The starting design is a 113-residue nanobody that sits along a helical stretch of its target, probable N-acetyltransferase 14 from Chitinophagaceae, and reaches over to a nearby acidic loop. The binding effects described here all come from predicted structures, and nothing has been measured.

Target sequence, possibly a single domain of the protein: MELKTITTNTPEYEAMIALRTKVLLDPIGIPRSYINPEKERSDVLIGAYEEDNLIGCCILTAVDENTLQLRQMAVDTVLQQKGIGAAILAFAENIAKERGYKMLMMHARDAVIGFYQKCGYQICGEQFFEVGIGHHKMQKQLS

Starting nanobody: QVQLVESGGGLVQPGRSLRLSCAASGYDISKRYMAWYRQAPGKQRELVASILSSGSTYYADSVKGRFTISRDNGKNTVYLQMNSLKPEDTAVYYCNVGTSRYWGQGTQVTVSS

The predicted pose of the binder on its target:
């Protein structure tokens, strides 16, 4: 498994959009056009690869000078076993630390809170809804 | 280790059809993302169509309804059927597996009277 950053306006980014659409958007009826490439140009875009095939991804977006938000965690449903999500998260945490961020947070869908808790994240707020789906804010201090 | 060989381009009149082929080696297309790109003179390479392992497709607005992407897993080949061709479809066409690491030579499509 190889993890690396992706740049917008590349074939890697188009494959990342396709994976996000399949795993995150299609199941809740949200169109691919919901993704705005211009807004993502300054984000840290992360892909996980096996034999040149994209198998997982996420995005890091600055909240402020101390905090990054992890968004759009997607793992190919056929490959969700074997710790791919955990590997992506560890890579994202290392990037955040290298860039001087102190906190990594996410808006976790309720169904996946257990995954983030096993990775050391804690719930920090009340349930809220996005697109009709329950979420909780979760965070982890990196240093 | 991945090789992509595009073929099927040519010179055709407006309104005609062409079918492009992308033969892959060192890469099993049956469970993978595949895409077609094109590059017109003086322009950046742009996504034309893509197909997921699930069979779900995407088309750029400029080709939607005219172009069809498909695959033949038995031949390890991806196709782009191009109908109702227009002069603005003139470009070198490339297939791609979702990475900047592998580009072939492409196949030239020229639509001109």
């Amino acid at each position: 498994m190889e993890l690396k950053t992706i740049t917008t306006n590349t074939p890697e980014y188009e494959a990342m959009i396709a994976l996000r659409t399949k795993v995150l958007l299609d199941p809740i009826g949200i169109p691919r056009s919901y993704i705005n490439p211009e807004k993502e140009r300054s984000d840290v875009l992360i892909g996980a690869y096996e034999e040149d095939n994209l198998i997982g991804c996420c995005i890091l977006t600055a909240v402020d000078e101390n905090t990054l938000q992890l968004r759009q965690m997607a793992v190919d449903t056929v490959l969700q076993q074997k710790g791919i999500g955990a590997a992506i998260l560890a890579f994202a945490e290392n990037i955040a630390k290298e860039r001087g961020y102190k906190m990594l947070m996410m808006h976790a869908r309720d169904a996946v809170i257990g995954f983030y808790q096993k990775c050391g994240y804690q719930i920090c707020g009340e349930q809220f809804f996005e697109v009709g789906i329950g979420h909780h804010k979760m965070q982890k201090q990196l240093s | 280790q991945v090789q992509l060989v595009e073929s099927g381009g040519g010179l055709v009149q407006p309104g005609r059809s062409l079918r492009l082929s992308c033969a892959a080696s060192g890469y099993d297309i049956s469970k993978r993302y595949m895409a077609w790109y094109r590059q017109a003179p003086g322009k950046q390479r742009e996504l034309v169509a893509s197909i997921l392992s699930s069979g779900s497709t995407y088309y750029a607005d400029s080709v939607k309804g005219r172009f069809t992407i498909s695959r033949d897993n038995g031949k390890n080949t991806v196709y782009l059927q191009m109908n109702s061709l227009k002069p603005e479809d003139t470009a070198v066409y490339y297939c791609n597996v979702g990475t900047s690491r592998y580009w072939g030579q492409g196949t030239q499509v020229t639509v001109s009277s």

Residues are numbered straight along each chain, with no antibody scheme. The nanobody's Tyr37, Asn96 and Trp103 gather around target Pro11, and its Thr99 and Ser100 hydrogen-bond to Glu12. Further along the helical surface, framework Leu47 rests on target Glu14, binder Tyr33 covers Ala15 and Ala18, and binder Leu52 lies against Ala18 and Lys22. Binder Tyr58 leans on the target's Arg32. At the acidic loop, the nanobody's own Arg32 pairs with target Glu51, while its Arg101 and Tyr102 meet Asp52.

Each mutant is built on the best design so far, the template, and compared with it. The starting design is the first template.

The first mutant, S100G, is predicted to destabilize the complex severely. In the template, this CDR3 serine hydrogen-bonds to target Glu12 through both backbone and side chain. Glycine has no hydroxyl to offer the carboxylate, which may be why the mutant finds no convincing way to dock.

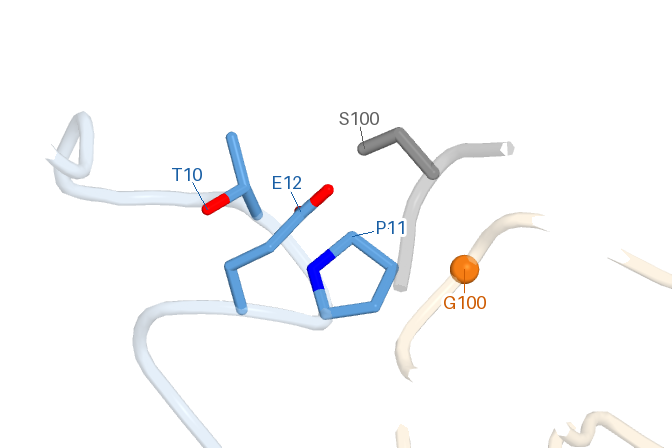
S100G near target Thr10, Pro11 and Glu12, with the old side chain in gray, the new one in orange and target residues in blue. Only one of the repeated predictions is pictured each time, with dashes for its possible hydrogen bonds; only those that persist from model to model count as bonds in the text.

With G98A, the complex is likely to be much looser than with the template, and its predicted placement becomes unreliable. Gly98, also in CDR3, only grazes target Pro11, Glu12 and Ala15, so there is little direct contact to lose. Perhaps even a methyl group crowds the helix, or the loop needs a backbone shape that comes easily only to glycine.

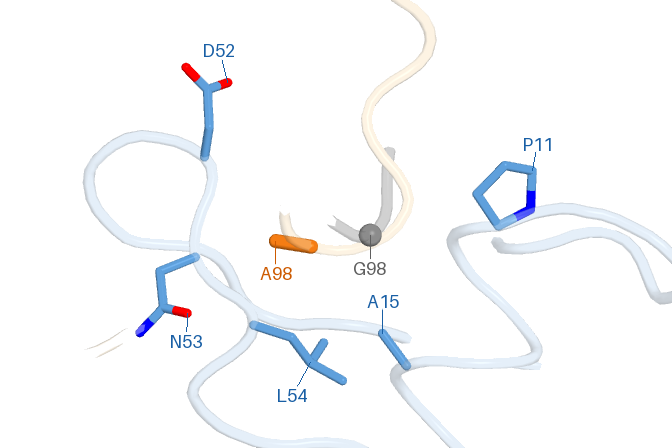
G98A laid onto the template's pose, near target Pro11, Ala15 and Asp52.

Owing to S100L, the modelled complex weakens sharply. Leucine puts a branched hydrocarbon where serine donated a hydrogen bond to target Glu12, a poor trade beside a charged group. No dependable binding arrangement emerges.

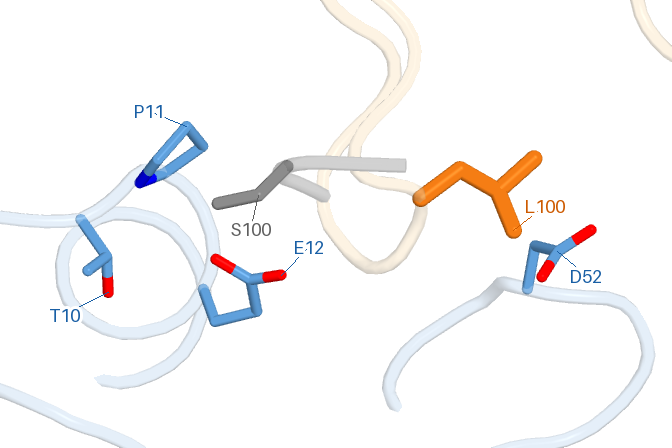
S100L laid onto the template's pose, near target Thr10, Pro11 and Glu12.

Together, the CDR1 mutations R32Y and Y33N greatly destabilize the predicted complex. Binder Arg32 made a salt bridge and a hydrogen bond to the backbone at target Glu51, and packed against Asn53, while Tyr33 covered Ala15 and Ala18. The mutant gives up the charge at one site and the broad ring at the other. Either loss could explain why it has no clear docking position.

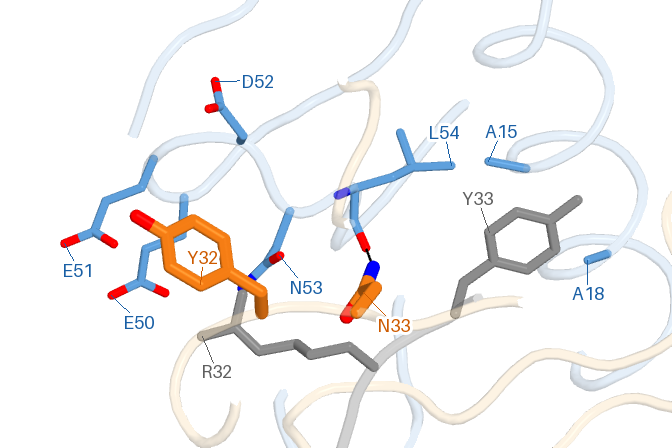
R32Y and Y33N, with target Ala15, Ala18, Glu51 and Asn53.

The nanobody bearing Y102E is expected to hold the target far more loosely than the template does. Tyr102 in CDR3 both packs against target Asp52 and hydrogen-bonds to it. Glutamate has neither the ring nor a donor group, and it brings a like charge. The prediction no longer settles on an orientation.

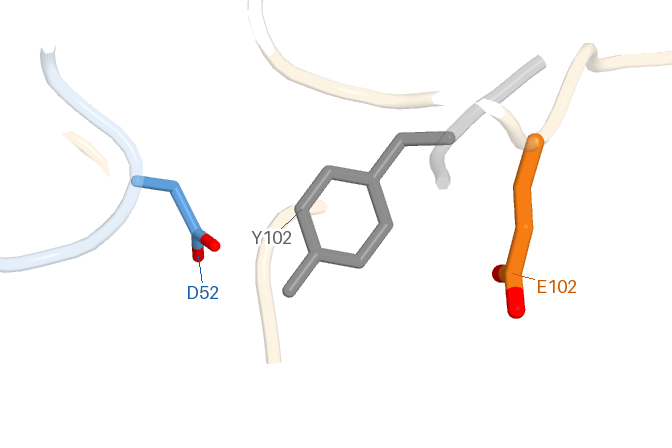
Y102E laid onto the template's pose, beside target Asp52.

S100N leaves the computed complex much weaker. Asparagine can donate hydrogen bonds, yet the serine's hold on target Glu12 gives way to an uncertain placement. Polarity alone seems insufficient here, and the size and reach of the donor probably matter too.

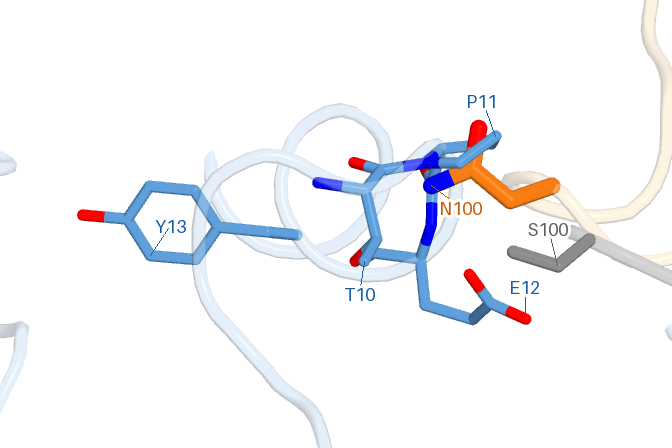
S100N laid onto the template's pose, near target Pro11, Glu12 and Tyr13.

Pairing R32M with S100K is predicted to be strongly destabilizing. Methionine cannot reproduce the arginine's salt bridge to target Glu51. Lysine might seem a natural partner for target Glu12, but it is much longer than the serine it replaces. With both sites altered and no trustworthy docked structure, their effects cannot be separated.

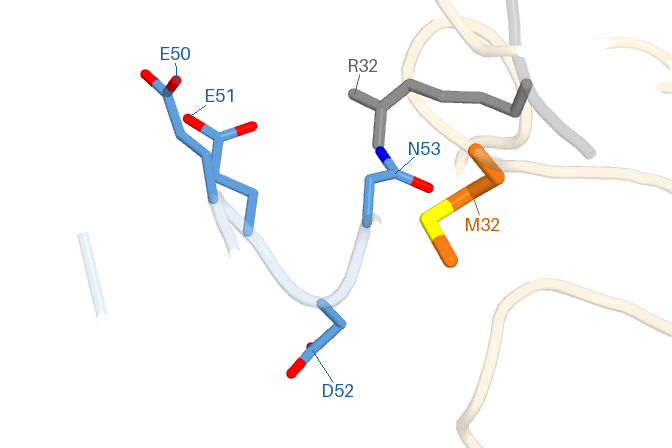
The R32M site of the double mutant, near target Glu51, Asp52 and Asn53.

The complex carrying G98V is modelled as far looser than the template's. Valine adds branched bulk where glycine just skimmed target Pro11, Glu12 and Ala15. As with alanine, the binder loses its defined placement, which suggests that this spot has no room for a side chain.

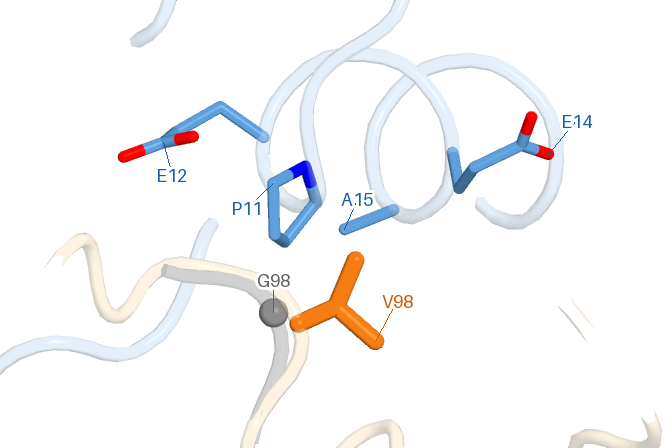
G98V laid onto the template's pose, near target Pro11, Glu12 and Ala15.

With S53Y and G98Y together, predicted binding falls steeply. Binder Ser53 in CDR2 made only glancing contact with target Lys22, as Gly98 did with the start of the helix. The double mutant has no credible docking position. Given the smaller replacements for Gly98, a tyrosine there could account for this alone, so we learn little about position 53.

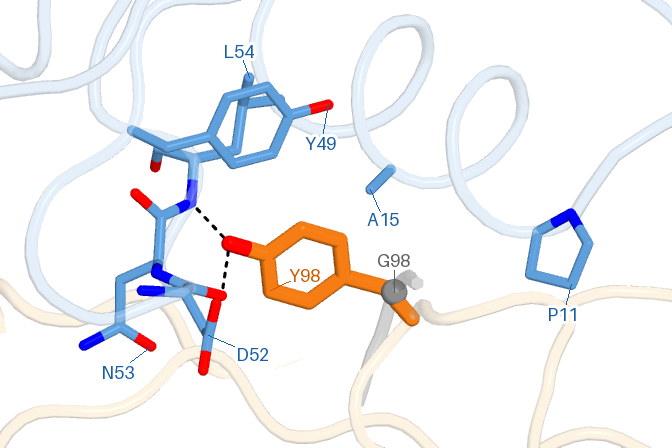
The G98Y site of the double mutant, near target Pro11, Ala15, Tyr49 and Asp52.

S53H greatly stabilizes the predicted complex. Where serine hardly reached target Lys22, histidine extends to another target loop, hydrogen-bonding to Asp76 and packing against Asp76 and Val78. A ring with a polar group suits this mixed patch, since it can serve both the carboxylate and the hydrophobic valine. This mutant becomes the template.

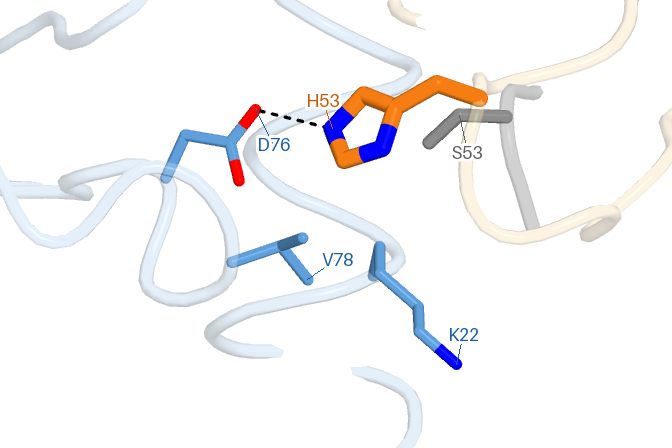
S53H with target Lys22, Asp76 and Val78.

The complex with H53Y and S54A is predicted to be tighter than with the new template. Tyrosine keeps the hydrogen bond to target Asp76 and the packing on Asp76 and Val78, and it also lies against Lys22. Binder Ser54 only brushed Lys22, and the alanine makes no lasting contact. Elsewhere, binder Arg32 loses its hydrogen bond to the Glu51 backbone but keeps the salt bridge.

The larger ring is a plausible source of the gain, although the two mutations are not tested separately. Both are carried into the template. That Tyr53 fits here also points to G98Y as the trouble in the earlier pair.

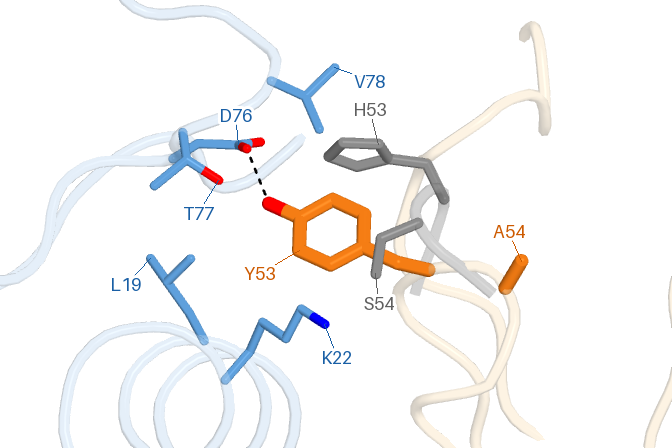
H53Y and S54A, with target Lys22, Asp76, Thr77 and Val78.

Owing to R32K and Y58N, the modelled complex weakens considerably. Binder Lys32 still packs on target Asn53, but the salt bridge to Glu51 is gone despite the conserved charge. In CDR2, Asn58 keeps contact with the target's Arg32 and even adds a hydrogen bond to it. That bond evidently does not make up for losing the salt bridge, the tyrosine ring, or both.

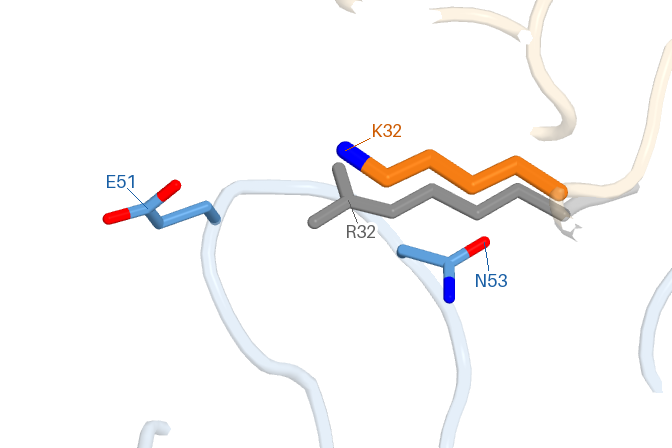
The R32K site of the double mutant, with target Glu51 and Asn53.

The combination of R32S and S100N is computed to destabilize the complex heavily. The short serine loses the salt bridge to target Glu51 and scarcely reaches Asn53. Asn100 packs on target Pro11 and Glu12 and hydrogen-bonds to Glu12, but without the backbone bond that Ser100 made. The nanobody also docks differently, so these contacts belong to another, less favorable arrangement.

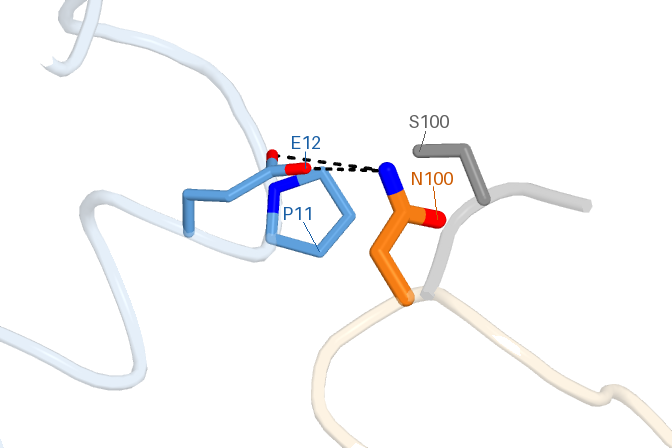
The S100N site of the double mutant near target Pro11 and Glu12, with the template laid onto the new pose.

With Y102K, the predicted complex is much looser than with the template. A positive charge next to target Asp52 looks attractive on paper, but no reliable docked structure results. Since glutamate and lysine both fare badly, the tyrosine's combination of ring packing and hydrogen bonding probably matters more than charge.

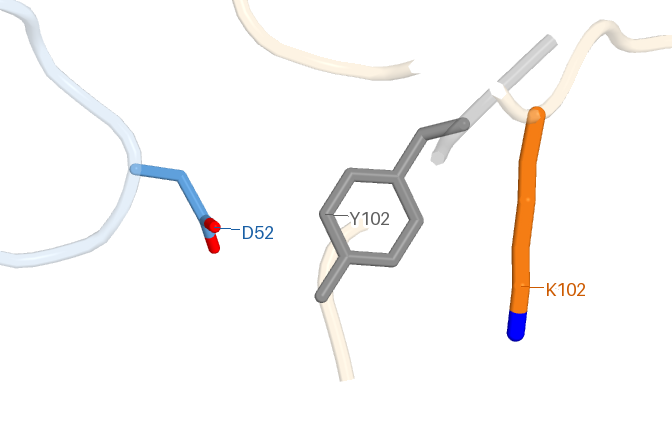
Y102K laid onto the template's pose, beside target Asp52.

S56W plus S100V brings a large drop in expected binding, and the docking becomes uncertain. In the current template, Ser56 of CDR2 hydrogen-bonds to target Lys22, and Ser100 still holds Glu12. Both small hydroxyl side chains give way to bulkier, hydrophobic ones. Replacing Ser100 has been costly by itself, so the tryptophan's share is unknown.

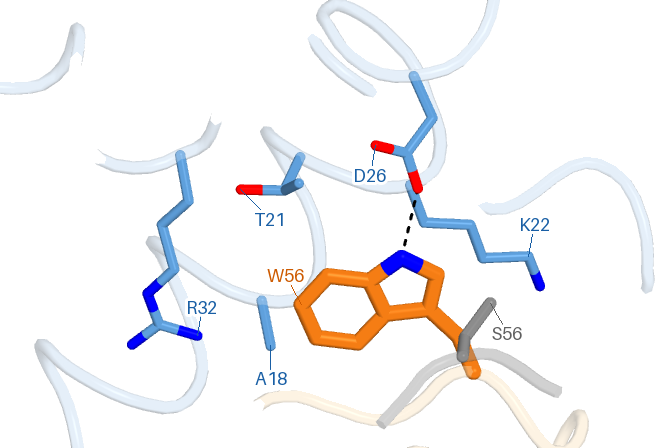
The S56W site of the double mutant, near target Ala18, Lys22, Asp26 and Arg32.

L52F together with R101Q markedly destabilizes the modelled complex. Binder Leu52 fitted against target Ala18 and Lys22, where a rigid phenyl ring may be too large. Neutral glutamine cannot keep the salt bridge from Arg101 to target Asp52. The mutant has no well-defined position on the target, and either change could be responsible.

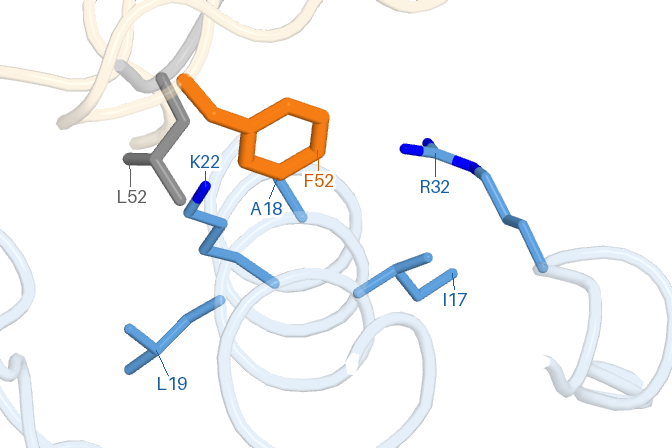
The L52F site of the double mutant laid onto the template's pose, near target Ala18, Leu19 and Lys22.

The nanobody bearing Y33L and R101K is predicted to form a far looser complex than the template. Leucine reaches target Ala15 but no longer covers Ala18, while lysine preserves the salt bridge to Asp52 and packs against it. The binder shifts, and its Arg32 loses the salt bridge to Glu51. One reading is that the tyrosine ring helps seat the whole nanobody, though the shorter lysine could also pull it out of place.

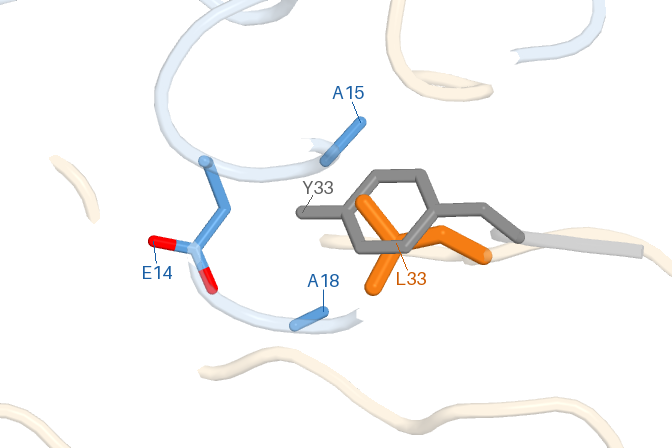
The Y33L site of the double mutant, with target Glu14, Ala15 and Ala18.

With S56E and R101Y, the computed complex weakens drastically. Glutamate could in principle pair with target Lys22, the serine's hydrogen-bond partner, but tyrosine removes the charge that met target Asp52. No believable docked arrangement remains, so we cannot tell whether the glutamate would be useful on its own.

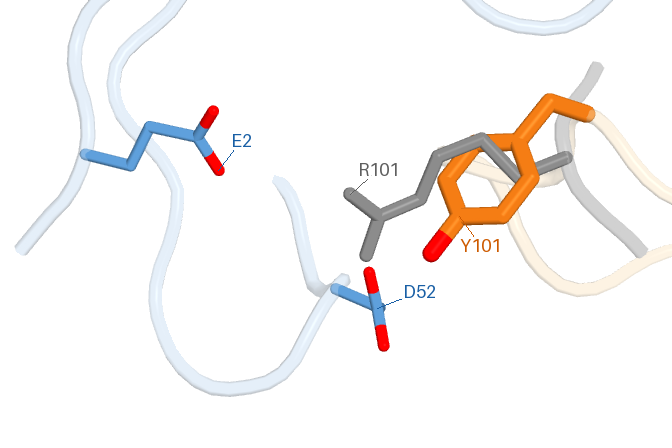
The R101Y site of the double mutant laid onto the template's pose, with target Glu2 and Asp52.

The best design overall is the H53Y and S54A mutant, which differs from the start by S53Y and S54A. Its predicted binding is much stronger than the starting nanobody's, and its interface is modelled with confidence.

Final sequence: QVQLVESGGGLVQPGRSLRLSCAASGYDISKRYMAWYRQAPGKQRELVASILYAGSTYYADSVKGRFTISRDNGKNTVYLQMNSLKPEDTAVYYCNVGTSRYWGQGTQVTVSS

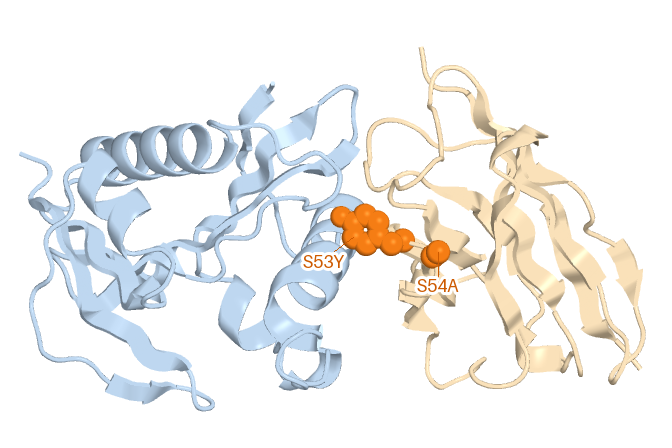
The final complex, with the target in pale blue, the binder in pale orange and the side chains that differ from the start as orange spheres.

The predictions favor a binder that keeps CDR3 close against the start of the helix. That means glycine at 98, the small hydroxyl side chains of Thr99 and Ser100 bonded to target Glu12, and Tyr37, Asn96 and Trp103 around target Pro11. Further along, Leu47, Tyr33 and Leu52 provide packing over the target's Glu14, Ala15, Ala18 and Lys22.

At the acidic loop, the favored arrangement has binder Arg32 on target Glu51, and Arg101 and Tyr102 on Asp52, with binder Tyr27 hydrogen-bonding to the neighboring Asn53. In CDR2, the clearest predicted gain comes from a ring with a hydrogen-bond donor at position 53, reaching target Asp76 and Val78. Nearby, binder Ser56 bonds to target Lys22 and Tyr58 rests on target Arg32, while position 54 needs no contact of its own.

The predictions argue against adding a side chain at 98, replacing Ser100, or trading Tyr102 for either charge. They also discourage disturbing the two arginines or Tyr33, even with conservative swaps, although that evidence comes only from double mutants.